# Design review: an antibody Fv against an Erysipelotrichales restriction endonuclease

## The starting design and how it sits

The binder is an antibody Fv, numbered sequentially along each chain. The target is a restriction endonuclease from Erysipelotrichales, possibly just one domain of it. All structures and outcomes here are computed, not measured by experiment.

Target sequence: MNTTRNEFLRLDFIQALIKFSNGKISEKEANSIANRKLRLTDFSDGSPLAHKGPRWLAKHIVRTMTFE

Starting design: VH: QVQLQQSGPGLVKPSQTLSLTCGISGDSISNIAFDWNWLRQSPSRGLEWLGRTYLYNSWLNDYAVSMKSRITINPDTSRNQFSLQLNSVTPEDTAVYYCARDSPFPTVGSDYGMDVWGRGTLVTVSS VL: QSVLTQPPSASGTPGQRVTISCSGSSSNIGEGDVNWYQQVPGKPPKLLIYYDDGRASGVSDRFSGSKSGTSASLAISGLQSEDEADYYCEADDVSLEAFVFGGGTKLTVL

Computed backbone of the complex, before any changes:
């Protein structure tokens, strides 16, 4: 899998964070979360993250976050 | 309040395995908000990130490429702790070892980044 | 040989503003975020700045961070004697598949 697939997965994750938080997570904040959580993670074929998709992860993250 | 308590021997002979444990109080190792990290610090190499363990549907690990052949980090959910094993140590592995919680997003009582650190354990590798 | 480059030392007098630079590459700072840590001798690092410019809880507004291109900067205004410490920048590096740190800057308050 190349950089283009990883960019699609990352973008989908960012959009899911914003959507599931009803906009409480800003675009800048979602990008930083994605960088820290996903850039070192292997999304190649066969990995658990490649099969679960970023939307599942974003939903679970949002359920654990606190919003001020 | 979240605290990290490190334990393990401070002296290890060359070619043996360095083994450390980090206990977590005030939070659960299974909280998907956090990644659980091992780092070390020496005068010659500075601060080095070694790897992390985290829960994403299953327990996953990320290890620094330089360390992958020798390192294992294991969660122990029943004891709420995680361990570091570094095989085949040499004097160059002498360092202060730290465990740290990384918070990629805010939760109750956290900041972003590595916001909670253990006190450090000096490990000397010497004959 | 740290992946991120910091000056090994910096100094200032009380009340002055000091900046500490952190130089990286497109594989780390250029595409990612920079955190900053303060380390007082004998203690573990303490998070100061997260994600380029956010201040950690309890950190004075005298500390600020910024990033441009592949470089980052920590600024300390109104310098005080308790600011004397080592300062480290940190970023994720996709080529090394690791979080990487600068070599540290020892700040002396004269």
């Amino acid at each position: 899998m190349n950089t283009t697939r990883n960019e699609f997965l990352r973008l989908d994750f960012i959009q899911a964070l914003i959507k599931f938080s009803n906009g409480k997570i800003s675009e800048k904040e979602a990008n930083s979360i994605a960088n820290r959580k996903l850039r070192l993670t292997d999304f190649s074929d066969g990995s658990p993250l490649a099969h679960k998709g970023p939307r599942w992860l974003a939903k679970h993250i949002v359920r654990t976050m606190t919003f001020e | 309040q979240v605290q990290l308590q490190q334990s393990g021997p401070g002296l290890v002979k060359p070619s043996q395995t360095l083994s450390l444990t980090c206990g977590i109080s005030g939070d659960s190792i299974s909280n998907i908000a956090f990644d659980w990290n091992w780092l070390r610090q020496s005068p010659s190499r500075g601060l080095e990130w070694l790897g992390r363990t985290y829960l994403y549907n299953s327990w996953l690990n990320d290890y620094a490429v330089s360390m992958k052949s020798r390192i294992t980090i294991n969660p122990d959910t029943s004891r709420n702790q995680f361990s570091l094993q570094l095989n085949s140590v040499t004097p160059e592995d002498t360092a202060v070892y730290y465990c740290a919680r990384d918070s990629p997003f805010p939760t109750v009582g956290s900041d972003y980044g590595m916001d909670v650190w253990g006190r450090g354990t000096l490990v000397t590798v010497s004959s | 040989q740290s992946v991120l480059t910091q000056p090994p030392s910096a100094s200032g007098t009380p009340g002055q503003r000091v900046t500490i630079s952190c130089s990286g590459s497109s594989s780390n700072i250029g595409e990612g975020d920079v955190n900053w840590y303060q380390q007082v001798p004998g203690k573990p690092p303490k998070l100061l700045i997260y994600y380029d410019d956010g201040r950690a809880s309890g950190v004075s507004d005298r500390f600020s961070g910024s990033k441009s291109g592949t470089s980052a900067s920590l600024a300390i205004s109104g310098l005080q004697s308790e600011d004397e410490a080592d300062y480290y920048c940190e970023a994720d590096d996709v080529s090394l598949e690791a979080f990487v740190f600068g070599g540290g800057t020892k700040l002396t308050v004269l």

Both chains meet at the target's helical Arg36. Heavy Asp102 and light Glu90 form salt bridges with it, while heavy Pro104, light Tyr51 and light Phe99 pack against it. Nearby, heavy Asp35 pairs with target Lys37, and light Asp92 with target Arg39.

In CDR-H3, heavy Phe105 rests on a hydrophobic patch formed by target Ile33, Ile61 and Met65. CDR-H2 covers target Pro48, Leu49, Lys52 and Trp56. Each round edits the best design so far, called the reference, and is compared with it.

## The light-chain rim

Round 1. When light Gly32→Asp and light Ala98→Leu go into the binder, predicted affinity falls. The glycine only grazes target Asn35 and Arg39, and the alanine target Leu40. The variant has no reliable pose, so crowding by either larger side chain is only a possibility.

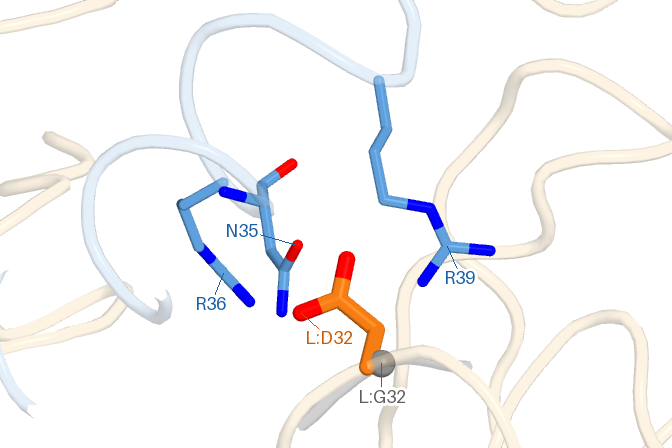
Light Gly32→Asp, overlaid on the earlier pose near target Asn35, Arg36 and Arg39, with the old side chain gray, the new one orange and target residues blue. Each close-up shows one of several predicted models, with close polar atoms joined by dashes; the text counts only contacts that most of the models share.

## CDR-H2 and its neighboring loops

Round 2. According to the structural model, heavy Asn57→Asp increases binding. Asparagine packs against target Lys52 and Trp56, whereas aspartate keeps only Lys52. Elsewhere, heavy Tyr54 gains a hydrogen bond to target Thr41. A negative charge plausibly suits the neighboring lysine, although no salt bridge appears. This variant becomes the reference.

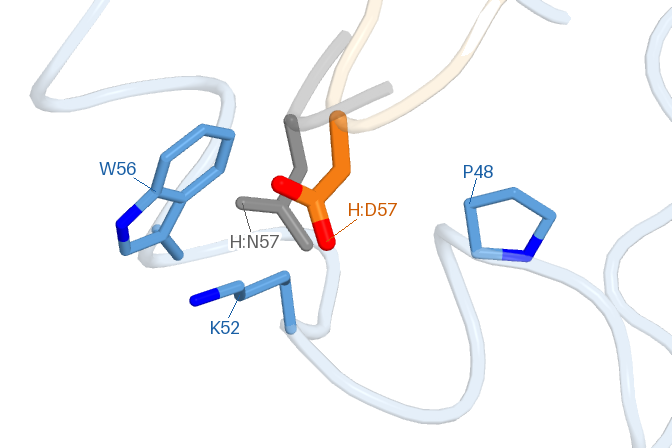
Heavy Asn57→Asp with target Pro48, Lys52 and Trp56.

Round 3. Heavy Gly113→Asp is expected to impair binding. The glycine lies at the very edge of target Arg36, and the variant cannot be placed with confidence. An acid looks attractive here, but heavy Asp102 and light Glu90 already pair with that arginine, and another may be hard to accommodate.

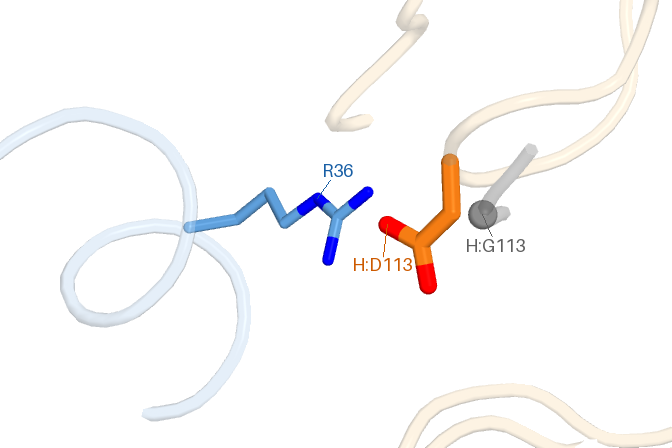
Heavy Gly113→Asp beside target Arg36.

Round 4. Heavy Ser30→Thr with heavy Trp59→Phe is a predicted improvement on the reference. Neither position touches the target steadily, before or after. Heavy Ile32 gains packing against target Trp56, while heavy Tyr54 loses its bond to target Thr41. The effect may come indirectly through loop shape, and neither edit can be credited alone. Both are carried forward.

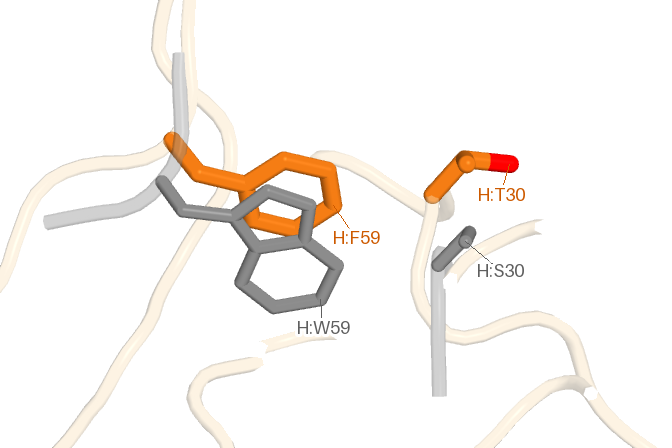
Heavy Ser30→Thr and Trp59→Phe, with no target residue close enough to draw.

Round 5. In silico, the heavy Asp57→Asn variant's affinity declines relative to the reference. Both residues pack against target Lys52, though heavy Asp102 loses its packing on target Arg36. This reversal of round 2 supports the idea that the charge matters, since the two side chains are nearly the same shape. Aspartate stays.

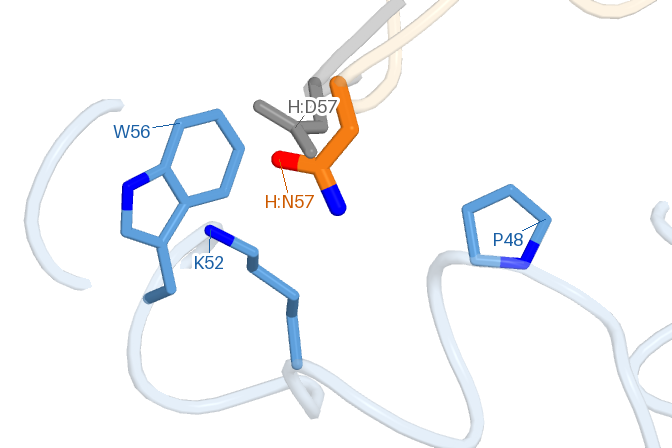
Heavy Asp57→Asn with target Pro48, Lys52 and Trp56.

Round 6. With heavy Tyr54→Lys in the binder, predicted affinity rises. The tyrosine only brushes target Thr41. The lysine forms a salt bridge with target Asp42 and a hydrogen bond to the backbone of target Lys37, so its long, positively charged side chain appears well matched to this spot.

Heavy Ile32 and Tyr56 also gain hydrogen bonds to target Lys37. In exchange, heavy Tyr56 gives up target Lys52, Gly53 and Trp56, and heavy Arg52 comes close to the like charge of target Arg39. This variant is the new reference.

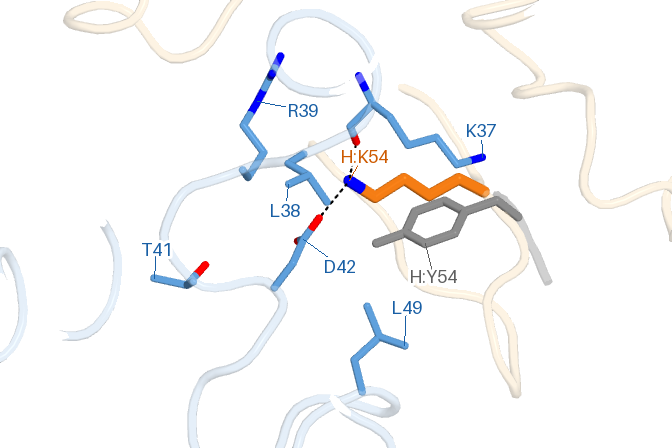
Heavy Tyr54→Lys with target Lys37, Leu38, Arg39, Thr41, Asp42 and Leu49.

## Around target Arg36 and the interface edges

Round 7. In the model, heavy Gly113→His decreases binding. Where glycine hardly reaches target Arg36, histidine packs against it and forms a hydrogen bond. Heavy Asp62 also gains packing on target Arg39. However, heavy Asp102 and light Tyr51 stop packing on Arg36, suggesting that the new contact replaces existing ones.

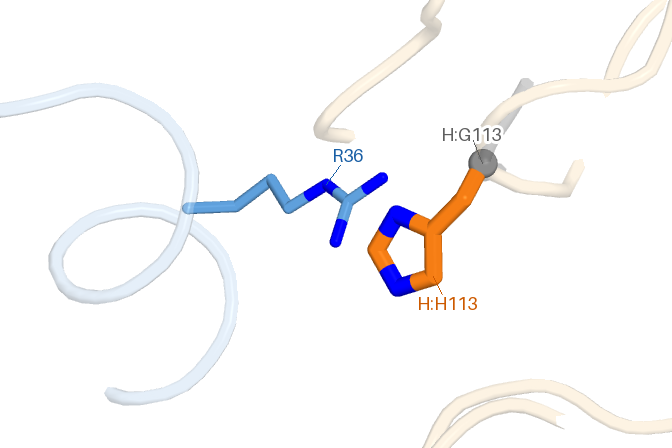
Heavy Gly113→His beside target Arg36.

Round 8. Light Gly54→Lys probably makes no difference to predicted binding. Neither residue makes lasting contact with the target. Elsewhere, heavy Ile32, Asp57 and Pro104 gain packing while heavy Phe105 and Pro106 lose some of their contacts. The reference is unchanged.

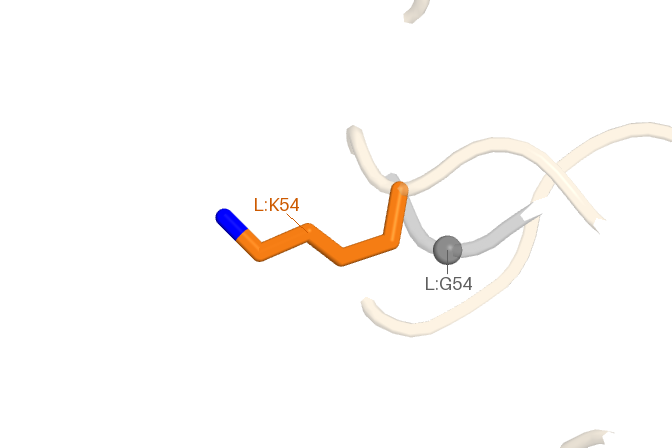
Light Gly54→Lys, with no target residue close enough to draw.

Round 9. Heavy Leu55→Tyr brings no real predicted change from the reference. Leucine skims target Lys37, and tyrosine finds no steady partner. Heavy Asp57 gains a salt bridge to target Lys52 and packing on target Trp56, but heavy Tyr56 lets go of target Asp42. These shifts may cancel, and the edit is not kept.

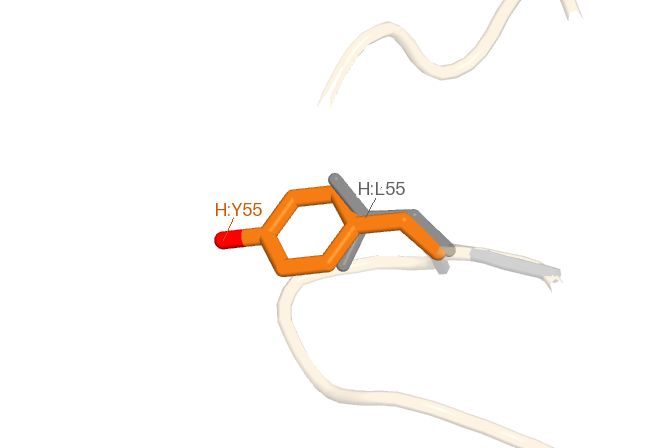
Heavy Leu55→Tyr, with no target residue close enough to draw.

Round 10. In silico, the heavy Asp102→Ser variant's affinity drops far below that of the reference. Aspartate both packs against target Arg36 and forms a salt bridge with it. With the shorter, neutral serine, no dependable pose emerges. The likely reading is that this charge pair anchors the interface.

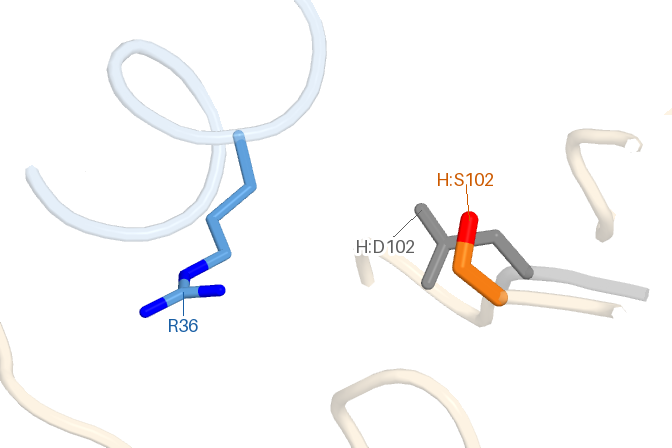
Heavy Asp102→Ser beside target Arg36.

Round 11. When heavy Gly113→Leu is introduced, predicted affinity holds. Leucine packs on target Arg36, which glycine scarcely touches, and heavy Pro104 gains target Ile33. Heavy Asp102 and light Tyr51 again lose their packing on Arg36, and heavy Pro106 loses target Met65.

The position can evidently take some bulk, though without benefit. The contacts do not explain why leucine fares better than histidine. Glycine stays.

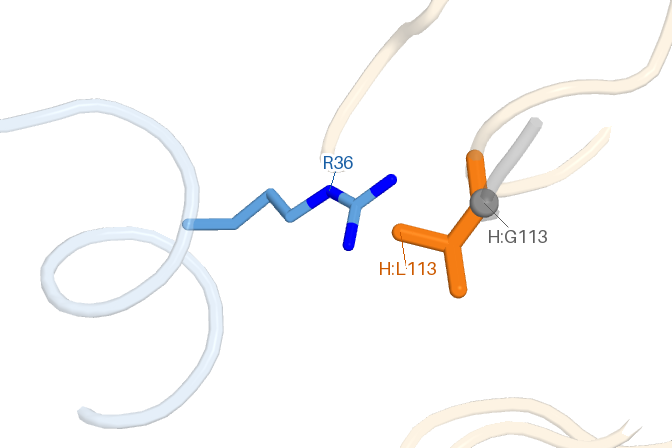
Heavy Gly113→Leu beside target Arg36.

Round 12. According to the model, heavy Asp102→Trp together with light Glu97→Gln sharply decreases binding. The aspartate's salt bridge to target Arg36 is no longer possible, while the glutamate has only marginal contact with target Arg39 to lose. No trustworthy pose results. Round 10 makes the loss of aspartate the likelier cause, though the light-chain edit is not tested alone.

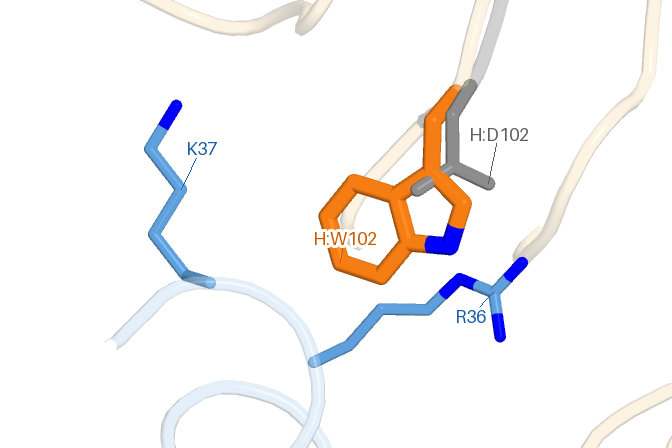
Heavy Asp102→Trp, overlaid on the earlier pose beside target Arg36 and Lys37.

## Across the two helical faces

Round 13. Heavy Asp57→Val with heavy Ser58→Met is expected to impair binding. Valine retains target Lys52 and adds packing on target Pro48 and Trp56. Methionine packs on Pro48, which serine barely reaches. The extra hydrophobic contact may fail to make up for the lost negative charge, consistent with round 5, but the two effects cannot be separated.

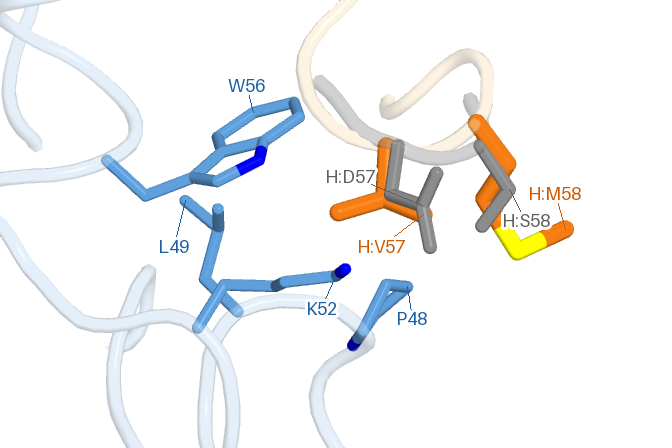
Heavy Asp57→Val and Ser58→Met with target Pro48, Leu49, Lys52 and Trp56.

Round 14. Light Tyr51→Phe is a predicted regression from the reference. Tyrosine packs on target Ser32 and Arg36, and phenylalanine only on Ser32. Light Asp53 gains a salt bridge to target Lys28, but hydrogen bonds are lost from heavy Pro106 to target Thr66 and from heavy Tyr112 to target Glu29. The hydroxyl may help seat the ring, although it has no hydrogen bond of its own to the target.

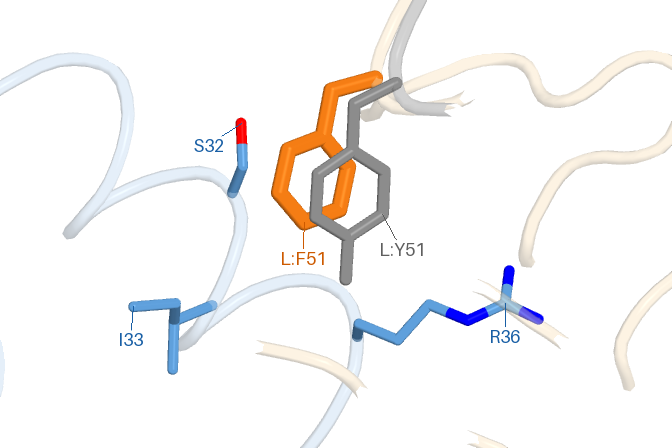
Light Tyr51→Phe with target Ser32, Ile33 and Arg36.

Round 15. With heavy Arg52→Gln and heavy Phe105→Tyr, computed affinity declines steeply. Glutamine removes the like charge near target Arg39, but also gives up the arginine's hydrogen bonds to the backbone of target Arg36 and Lys37. Tyrosine keeps the hydrophobic patch, adds packing on target Lys37 and forms a hydrogen bond to target Thr64.

Heavy Lys54 and Tyr56 both lose target Asp42, and new contacts elsewhere, including a salt bridge from heavy Asp62 to target Arg39, do not compensate. A disrupted CDR-H2 network is a plausible cause, but neither edit is isolated.

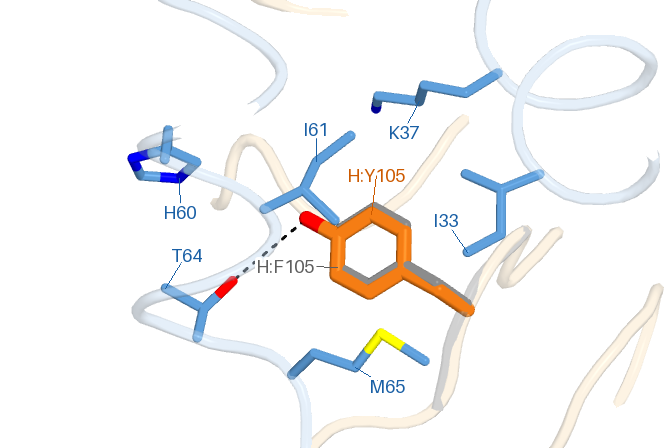
Heavy Phe105→Tyr with target Ile33, Lys37, His60, Ile61, Thr64 and Met65.

Round 16. When heavy Asp57→Lys and heavy Gly113→Gln go in together, predicted affinity falls. Lysine still packs on target Lys52 but now sets like charges side by side. Glutamine, like histidine before it, packs and hydrogen-bonds with target Arg36 as light Tyr51 loses contact there. Heavy Tyr112 also loses its bond to target Glu29. Either edit could be responsible.

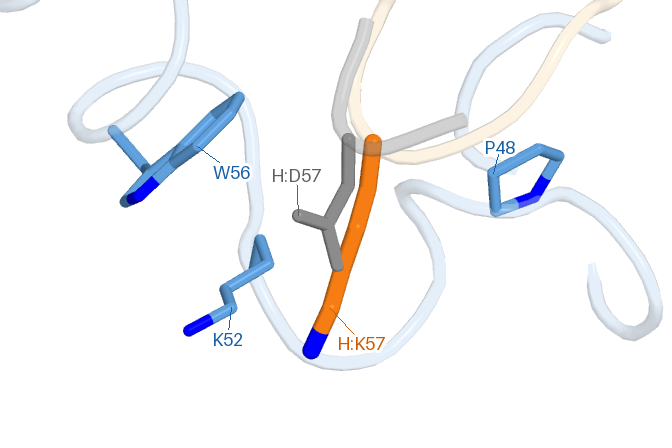
Heavy Asp57→Lys with target Pro48, Lys52 and Trp56.

Round 17. In the model, heavy Gly113→Asp, now made on the current reference, greatly decreases binding. Glycine's glancing contact with target Arg36 again gives way to an unresolved pose. The result echoes round 3 and suggests that this site tolerates added negative charge poorly.

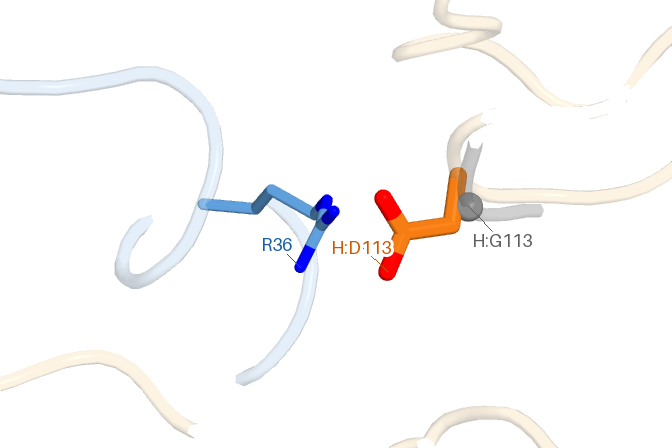
Heavy Gly113→Asp, overlaid on the earlier pose beside target Arg36.

## The complete interface

The best design is the round 6 variant, carrying heavy Ser30→Thr, Tyr54→Lys, Asn57→Asp and Trp59→Phe with the light chain unchanged. It is predicted to bind far better than the start, and its modelled interface is moderately confident.

Final design: VH: QVQLQQSGPGLVKPSQTLSLTCGISGDSITNIAFDWNWLRQSPSRGLEWLGRTKLYDSFLNDYAVSMKSRITINPDTSRNQFSLQLNSVTPEDTAVYYCARDSPFPTVGSDYGMDVWGRGTLVTVSS VL: QSVLTQPPSASGTPGQRVTISCSGSSSNIGEGDVNWYQQVPGKPPKLLIYYDDGRASGVSDRFSGSKSGTSASLAISGLQSEDEADYYCEADDVSLEAFVFGGGTKLTVL

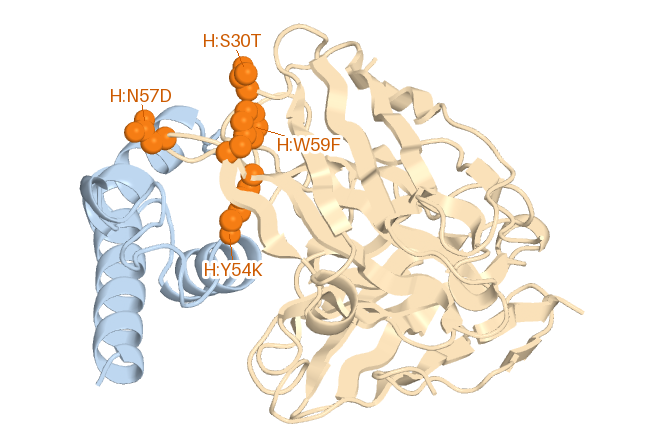
The final complex, with the target pale blue, the binder pale orange and side chains that differ from the start shown as orange spheres.

## What this target wants

The predictions favor an acid at heavy 102 against target Arg36, with tyrosine at light 51 alongside. In CDR-H2, they favor lysine at heavy 54 to reach target Asp42 and aspartate at heavy 57 beside target Lys52. Heavy Thr30 and Phe59 are supported only as a pair.

The modelled interface also rests on positions never edited alone. The acids heavy Asp35, light Glu90 and light Asp92 meet target Lys37, Arg36 and Arg39, respectively. Heavy Arg52 and Tyr56 hydrogen-bond to the target backbone, and the ring of heavy Phe105 covers the hydrophobic patch.

The predictions argue against removing the charge at heavy 102 or 57, and against aspartate or histidine at heavy 113, where glycine suffices and leucine is merely tolerated. Extra contacts alone are a poor guide on this target: the clearest predicted gains come from matching an available target charge while keeping the partners of Arg36 in place.